Student: The target is MazG nucleotide pyrophosphohydrolase from Petrotoga: MKRLRGPKGCDPALSLARRIQENAAAVGFDWVEVKDVLDKVKEEVEELNEAKTQAEVEEEFGDLLFALVNLARFLKIDPEVSLRKASEKFIERFTQMEKAIEKDGKEFEALNLEELDKYWELIKKEEKR

The starting minibinder is: QPSSALPVFREMSNEELEEIIDTLSDIIDLLIEFFRDYARRNPKGSGKAIARLARTRAIRDFLRDIRKDARRALQ

Co-folded model of the target and the binder:
Amino acid sequence: MKRLRGPKGCDPALSLARRIQENAAAVGFDWVEVKDVLDKVKEEVEELNEAKTQAEVEEEFGDLLFALVNLARFLKIDPEVSLRKASEKFIERFTQMEKAIEKDGKEFEALNLEELDKYWELIKKEEKR
Amino acid sequence: QPSSALPVFREMSNEELEEIIDTLSDIIDLLIEFFRDYARRNPKGSGKAIARLARTRAIRDFLRDIRKDARRALQ
């Protein structure tokens, strides 16, 4: 007997995860409070930090994403919309970072991630909210 | 005009909200540690390293936004 049904055709991964969680909740398999879901997210991040192989990192990252979709569900946040907005924001900040690096007379590919992070954080602080 | 907060946070006591905020802060700190450790181990200019950093930052930023909303619900 199959209590969980995947949608037919292709679904984006976050929408699929949310659907699976909604179906599990409909048959009584769910968390009670937001704090319980947050504790699960914390556990998954702890496991991600403890992962020793690339395979373990990828598996635990998937578990973290699944837990975050569940957190979004409890908070009534649409995870697909949220990710789209974050992606668009990333593109804009990346463009501003490229311009700042060029203005300083530097080559983007010559910078390491720590140097790029400095530009990123500077751009973030300069944004008006 | 008051700022809106997520409905679930508006119904919590300050004690409950502080516990949520503390847990989010712990999670964010653990992700920042992951960021720094991962960045140190990856060669600069690697497309995979940049893509992984972006995904981890998106998660961190999502959690920071939730924490900000929980803080706005405090009285």

All structures and binding outcomes here are computed predictions, not measurements.

If the binder acquires Leu31Val, Arg52Leu, Phe62Arg and Asp65Tyr, which way would binding move?

Tutor: Sharply downward, the predictions say. Binder Leu31 originally rests on target Val45, and Phe62 on target Leu68 and Ile77, while the variant has no reliable placement. A charge in that greasy Phe62 site may be costly, but the four swaps share the result.

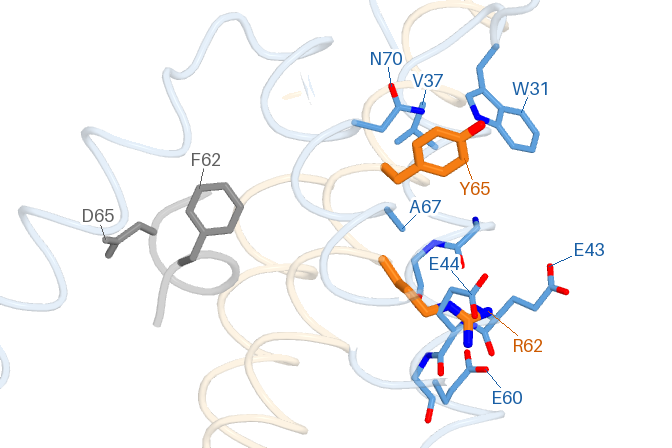
Phe62Arg and Asp65Tyr overlaid on the earlier pose, with old side chains gray, new ones orange and target residues, including Trp31, Val41 and Glu44, blue. Here and below, any dashes link polar atoms that lie close in one sampled model; the discussion ignores those that don't recur across predictions.

Student: Should I expect Ile27Leu, Leu30Ala, Leu53Gln and Ile66Phe to boost binding?

Tutor: No, expect a steep decline. In the parent sequence, the best design so far, Ile27 and Leu30 cover target Val41, Lys42 and Val45. Reshaping one and shortening the other could loosen that fit, though no dependable complex emerges to show it.

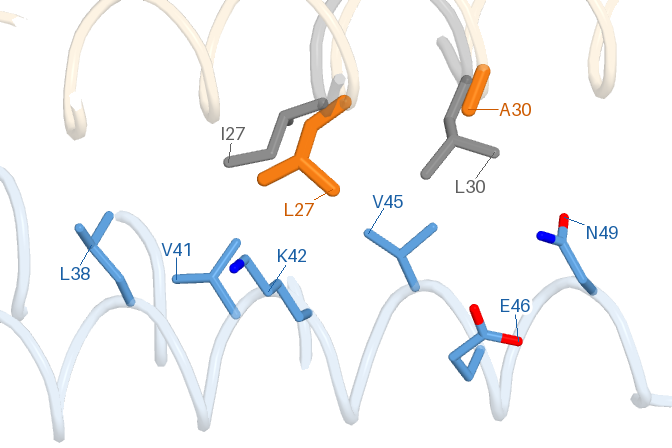
Ile27Leu and Leu30Ala beside target Val41, Lys42 and Val45.

Student: Do Ile50Asp, Arg57Phe, Ile59Phe and Arg64Lys make a weaker binder?

Tutor: Yes, far weaker by prediction, with no settled binding mode. Binder Arg57 lies against target Trp120 and pairs with Asp117, a salt bridge phenylalanine cannot make. That may be part of the loss.

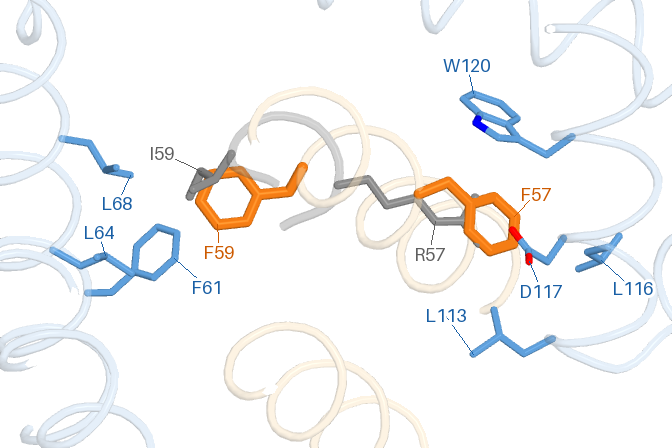
Arg57Phe and Ile59Phe with target Phe61, Asp117 and Trp120.

Student: Should Leu31Trp, Phe34Ile, Ile59Val and Phe62Asp go into affinity maturation?

Tutor: No, they seem to undermine predicted binding severely. Four hydrophobic contact residues change together, and the new arrangement is uncertain. Aspartate plausibly suits target Leu68 and Ile77 poorly, since burying a charge is expensive.

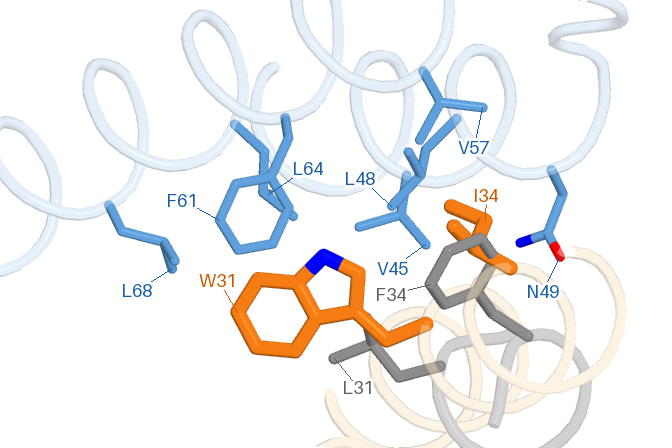
Phe34Ile and Leu31Trp overlaid on the earlier pose, near target Val45, Leu48 and Asn49.

Student: Is the variant with Leu30Met, Phe34Tyr, Ile50Arg and Ile66Lys stronger or weaker than the parent sequence?

Tutor: Much weaker, as modelled, and it cannot be placed reliably. Binder Ile66 normally meets target Leu71 and Leu75, so lysine's charge is one suspect.

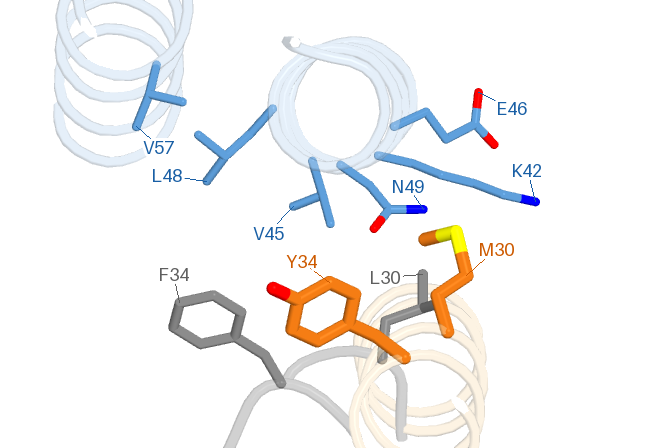
Leu30Met and Phe34Tyr beside target Val45, Leu48 and Asn49.

Student: Verdict on Glu19Leu, Leu31Met, Ala49Phe and Phe62Leu?

Tutor: Detrimental to predicted binding. Binder position 19 loses its salt bridge to target Lys35, and the smaller Leu62 leaves target Leu68 and Ile77, only grazing Ser82. Binder Met31 retains target Val45 and Phe49 settles on target Leu113, apparently without compensating.

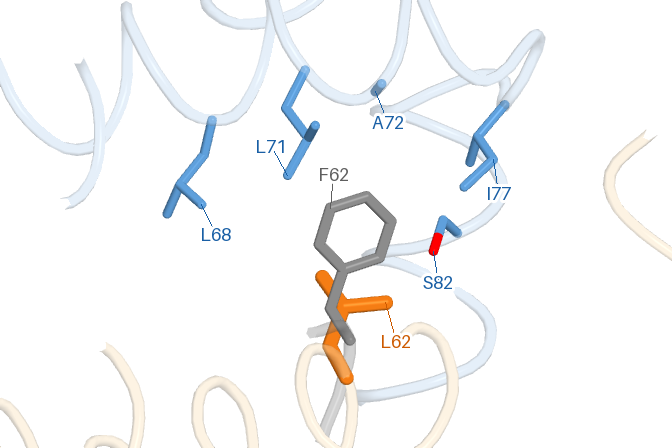
Phe62Leu among target Leu68, Ile77 and Ser82.

Student: Suppose the parent sequence acquires only Ile59Met. Where does binding go?

Tutor: Probably nowhere; the prediction stays about flat. Methionine keeps target Phe61 and Leu68 and adds Leu64, while binder Arg60 loses its bridge to target Glu121. These may offset each other, and the swap is left behind.

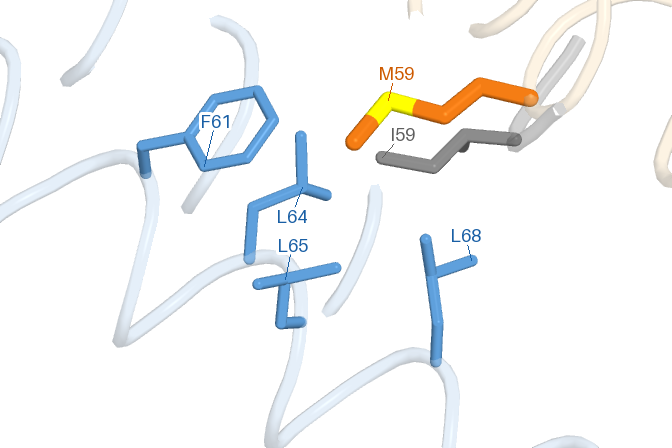
Ile59Met with target Phe61, Leu64 and Leu68.

Student: Should I expect a boost from Leu6Asp, Ile27Trp, Arg52Tyr and Ile66Phe?

Tutor: No, expect a large decline. The binder's loop residue Leu6 touches target Leu75 and Ile77, poor company for aspartate, and tryptophan might crowd target Val41 and Lys42. Without a trustworthy structure, both explanations remain guesses.

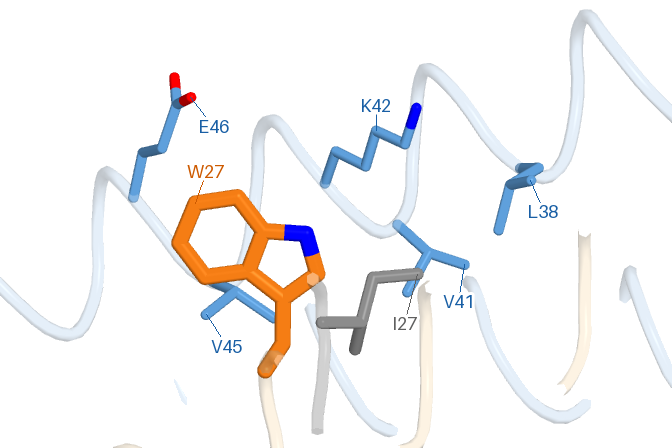
Ile27Trp beside target Leu38, Val41 and Lys42.

Student: Does Leu63Tyr alone weaken the binder?

Tutor: Yes, predicted binding falls drastically, and no convincing complex remains. Binder Leu63 only brushes target Leu68 and Leu71, so its contacts don't explain this. Perhaps a bulky ring with a hydroxyl cannot fit, or disturbs the binder's own fold.

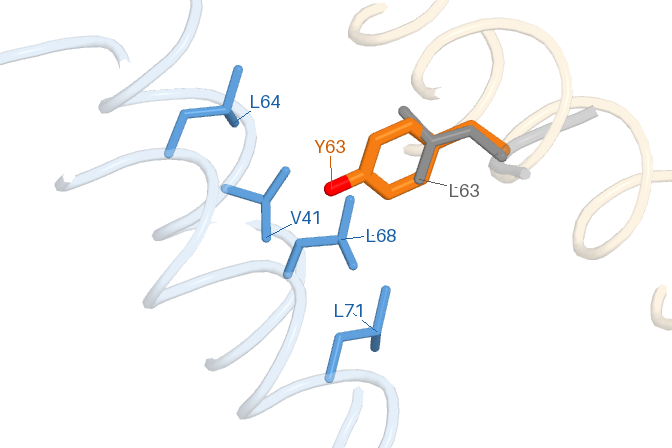
Leu63Tyr near target Leu64, Leu68 and Leu71.

Student: Do Thr23Trp, Leu30Met, Leu31Val and Glu33Tyr belong in affinity maturation?

Tutor: No, they look very damaging to computed binding. All sit on the binder's second helix, where Thr23 fits against target Lys35 and Leu38. Tryptophan may be too large there, but the variant's position is too uncertain to tell.

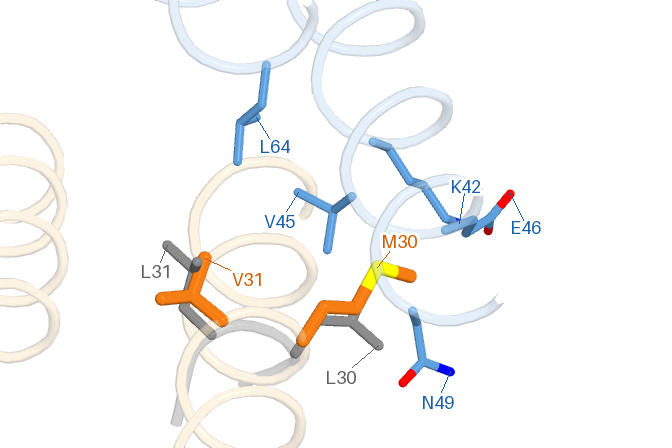
Leu30Met and Leu31Val with target Val45, Asn49 and Leu64.

Student: Is the Arg55Met variant stronger or weaker?

Tutor: Far stronger, by prediction. On the binder's third helix, arginine hardly reaches target Phe61, whereas methionine nestles against Phe61, Leu65 and Leu83. A flexible, uncharged chain likely suits this hydrophobic patch better. Elsewhere, binder Phe34 gains a backbone hydrogen bond to target Asn49, and binder Val8 leaves target Val34. This step gives the new parent sequence.

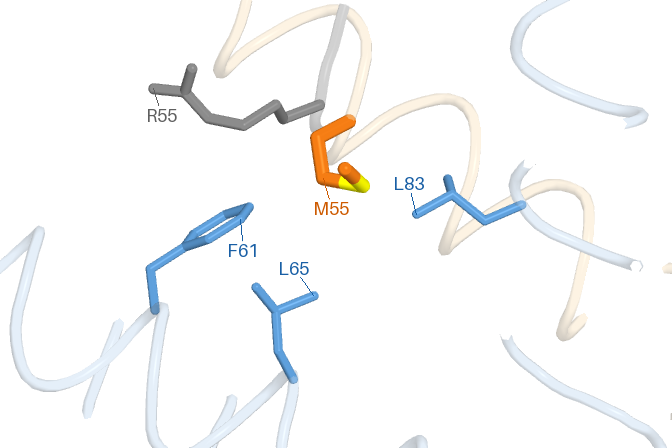
Arg55Met with target Phe61, Leu65 and Leu83.

Student: Verdict on Glu16Arg, Arg52Ile, Ala58Ile and Arg64Glu?

Tutor: Beneficial in the predictions, so all four carry forward. Three previously idle binder positions engage: Arg16 pairs with target Glu33, Glu64 with target Lys124, and Ile58 reaches target Leu83, Ala86 and Phe90. Binder Ile52 keeps target Phe61 but gives up Val57 and the Glu58 salt bridge. Meanwhile binder Phe34 and Tyr38 pick up Val57, and Tyr38 hydrogen-bonds to target Gln54. Charge matching and fuller packing may both help, but no swap is isolated.

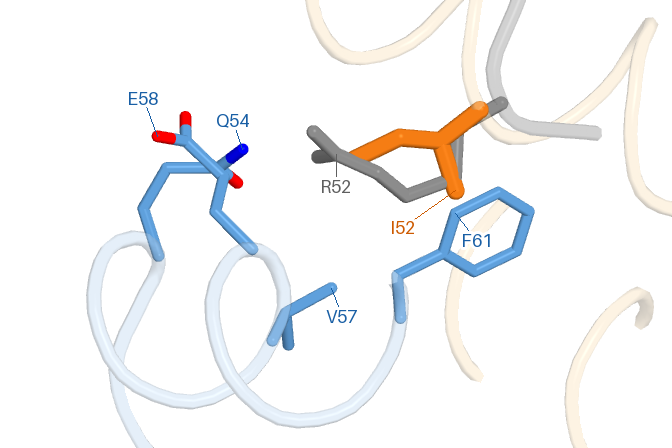
Arg52Ile beside target Val57, Glu58 and Phe61.

Student: If this parent sequence acquires Phe34Leu, which way does binding move?

Tutor: Downward, the model suggests. Leucine still touches target Leu48 and Asn49 but misses Val57. The backbone hydrogen bonds to Asn49 disappear, as do binder Tyr38's contacts. Despite gains elsewhere, the ring seems to brace this end of the helix.

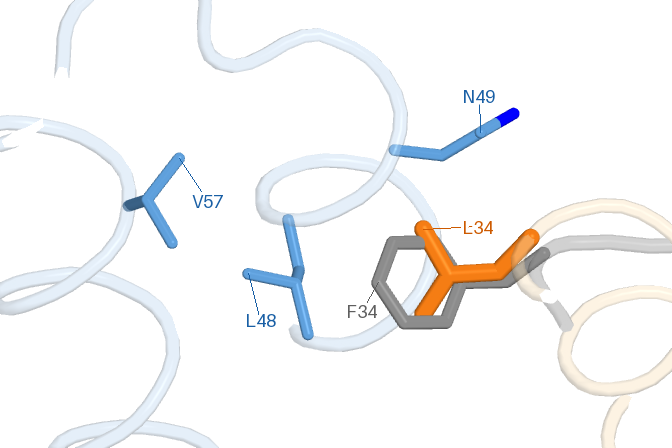
Phe34Leu with target Leu48, Asn49 and Val57.

Student: Should I expect Leu31Val by itself to boost binding?

Tutor: No, expect little change. Valine preserves the contact with target Val45, and the helix adds packing against target Lys35 and Lys42. The swap isn't kept, but it suggests that the earlier steps containing it suffer from their other swaps, although the parent sequence differs.

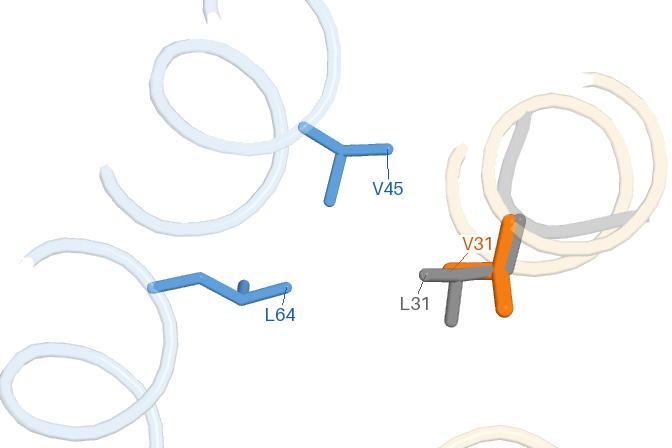
Leu31Val near target Val45 and Leu64.

Student: Do Leu31Phe, Phe34Trp, Ala54Met and Glu64Tyr make the binder weaker?

Tutor: Yes, weaker as computed. Binder Trp34 loses target Val57 and the hydrogen bond to Asn49, Tyr64 forfeits the bridge to target Lys124, and Leu30 slips off target Val45. Those losses may outweigh Phe31's added reach to target Leu64. Binder Met54 simply keeps target Phe90.

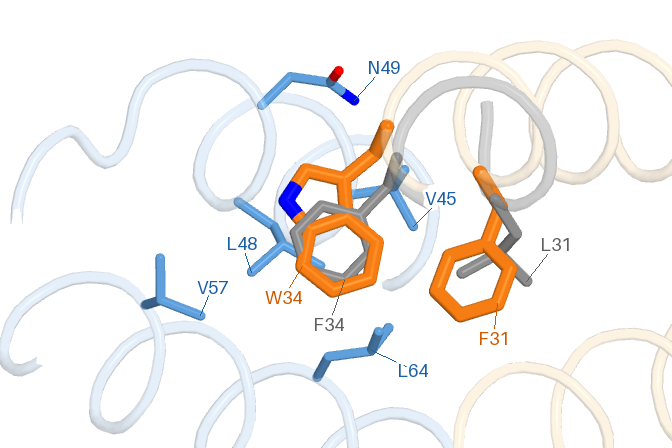
Phe34Trp and Leu31Phe among target Val45, Leu48, Val57 and Leu64.

Student: Should Lys48Tyr go into affinity maturation?

Tutor: It's optional; predicted binding seems about the same. Tyrosine gives up the salt bridge to target Glu58, while binder Asp65 gains one with target Lys89, possibly an even trade. The parent sequence keeps its lysine.

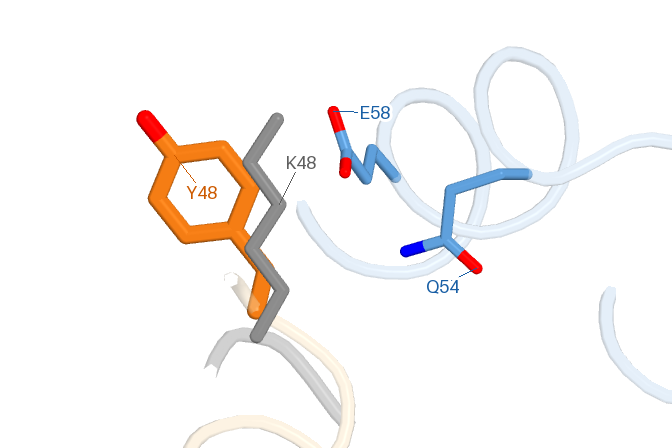
Lys48Tyr beside target Gln54 and Glu58.

Student: Which design comes out best overall?

Tutor: The one combining Arg55Met with Glu16Arg, Arg52Ile, Ala58Ile and Arg64Glu. It has a confidently modelled interface and is predicted to bind far better than the start: QPSSALPVFREMSNERLEEIIDTLSDIIDLLIEFFRDYARRNPKGSGKAIAILAMTRIIRDFLEDIRKDARRALQ

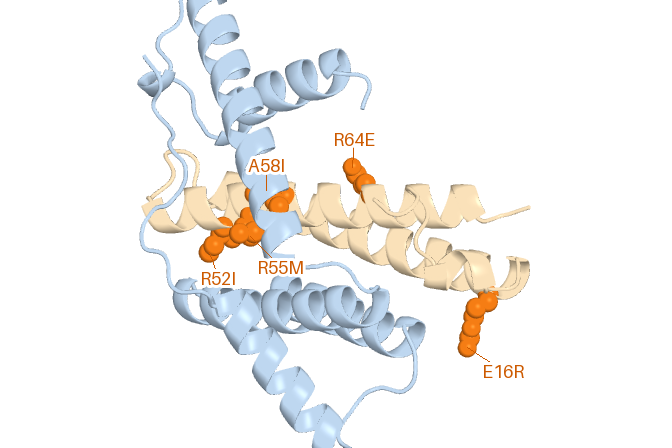
The final complex, with the target pale blue, the binder pale orange and side chains changed from the start as orange spheres.

Student: So what does this target want from a binder?

Tutor: The predictions favor hydrophobic side chains along the binder's third helix, facing target Phe61, Leu65, Leu83 and Phe90. Binder Met55 has the clearest support, accompanied by Ile52, Ile58 and either isoleucine or methionine at 59. On the second helix, they favor phenylalanine at 34, beside target Leu48 and Val57, and accept leucine or valine at 31, with Ile27 and Leu30 continuing the packing.

Around that core, the favored design matches charges: binder Arg16, Asp26, Arg57 and Glu64 meet target Glu33, Lys42, Asp117 and Lys124, respectively. The predictions argue directly against tyrosine at 63 and leucine at 34. They also discourage charges at the hydrophobic positions 6, 62 and 66, and tryptophan at 23 or 27, though that evidence comes only from combined swaps.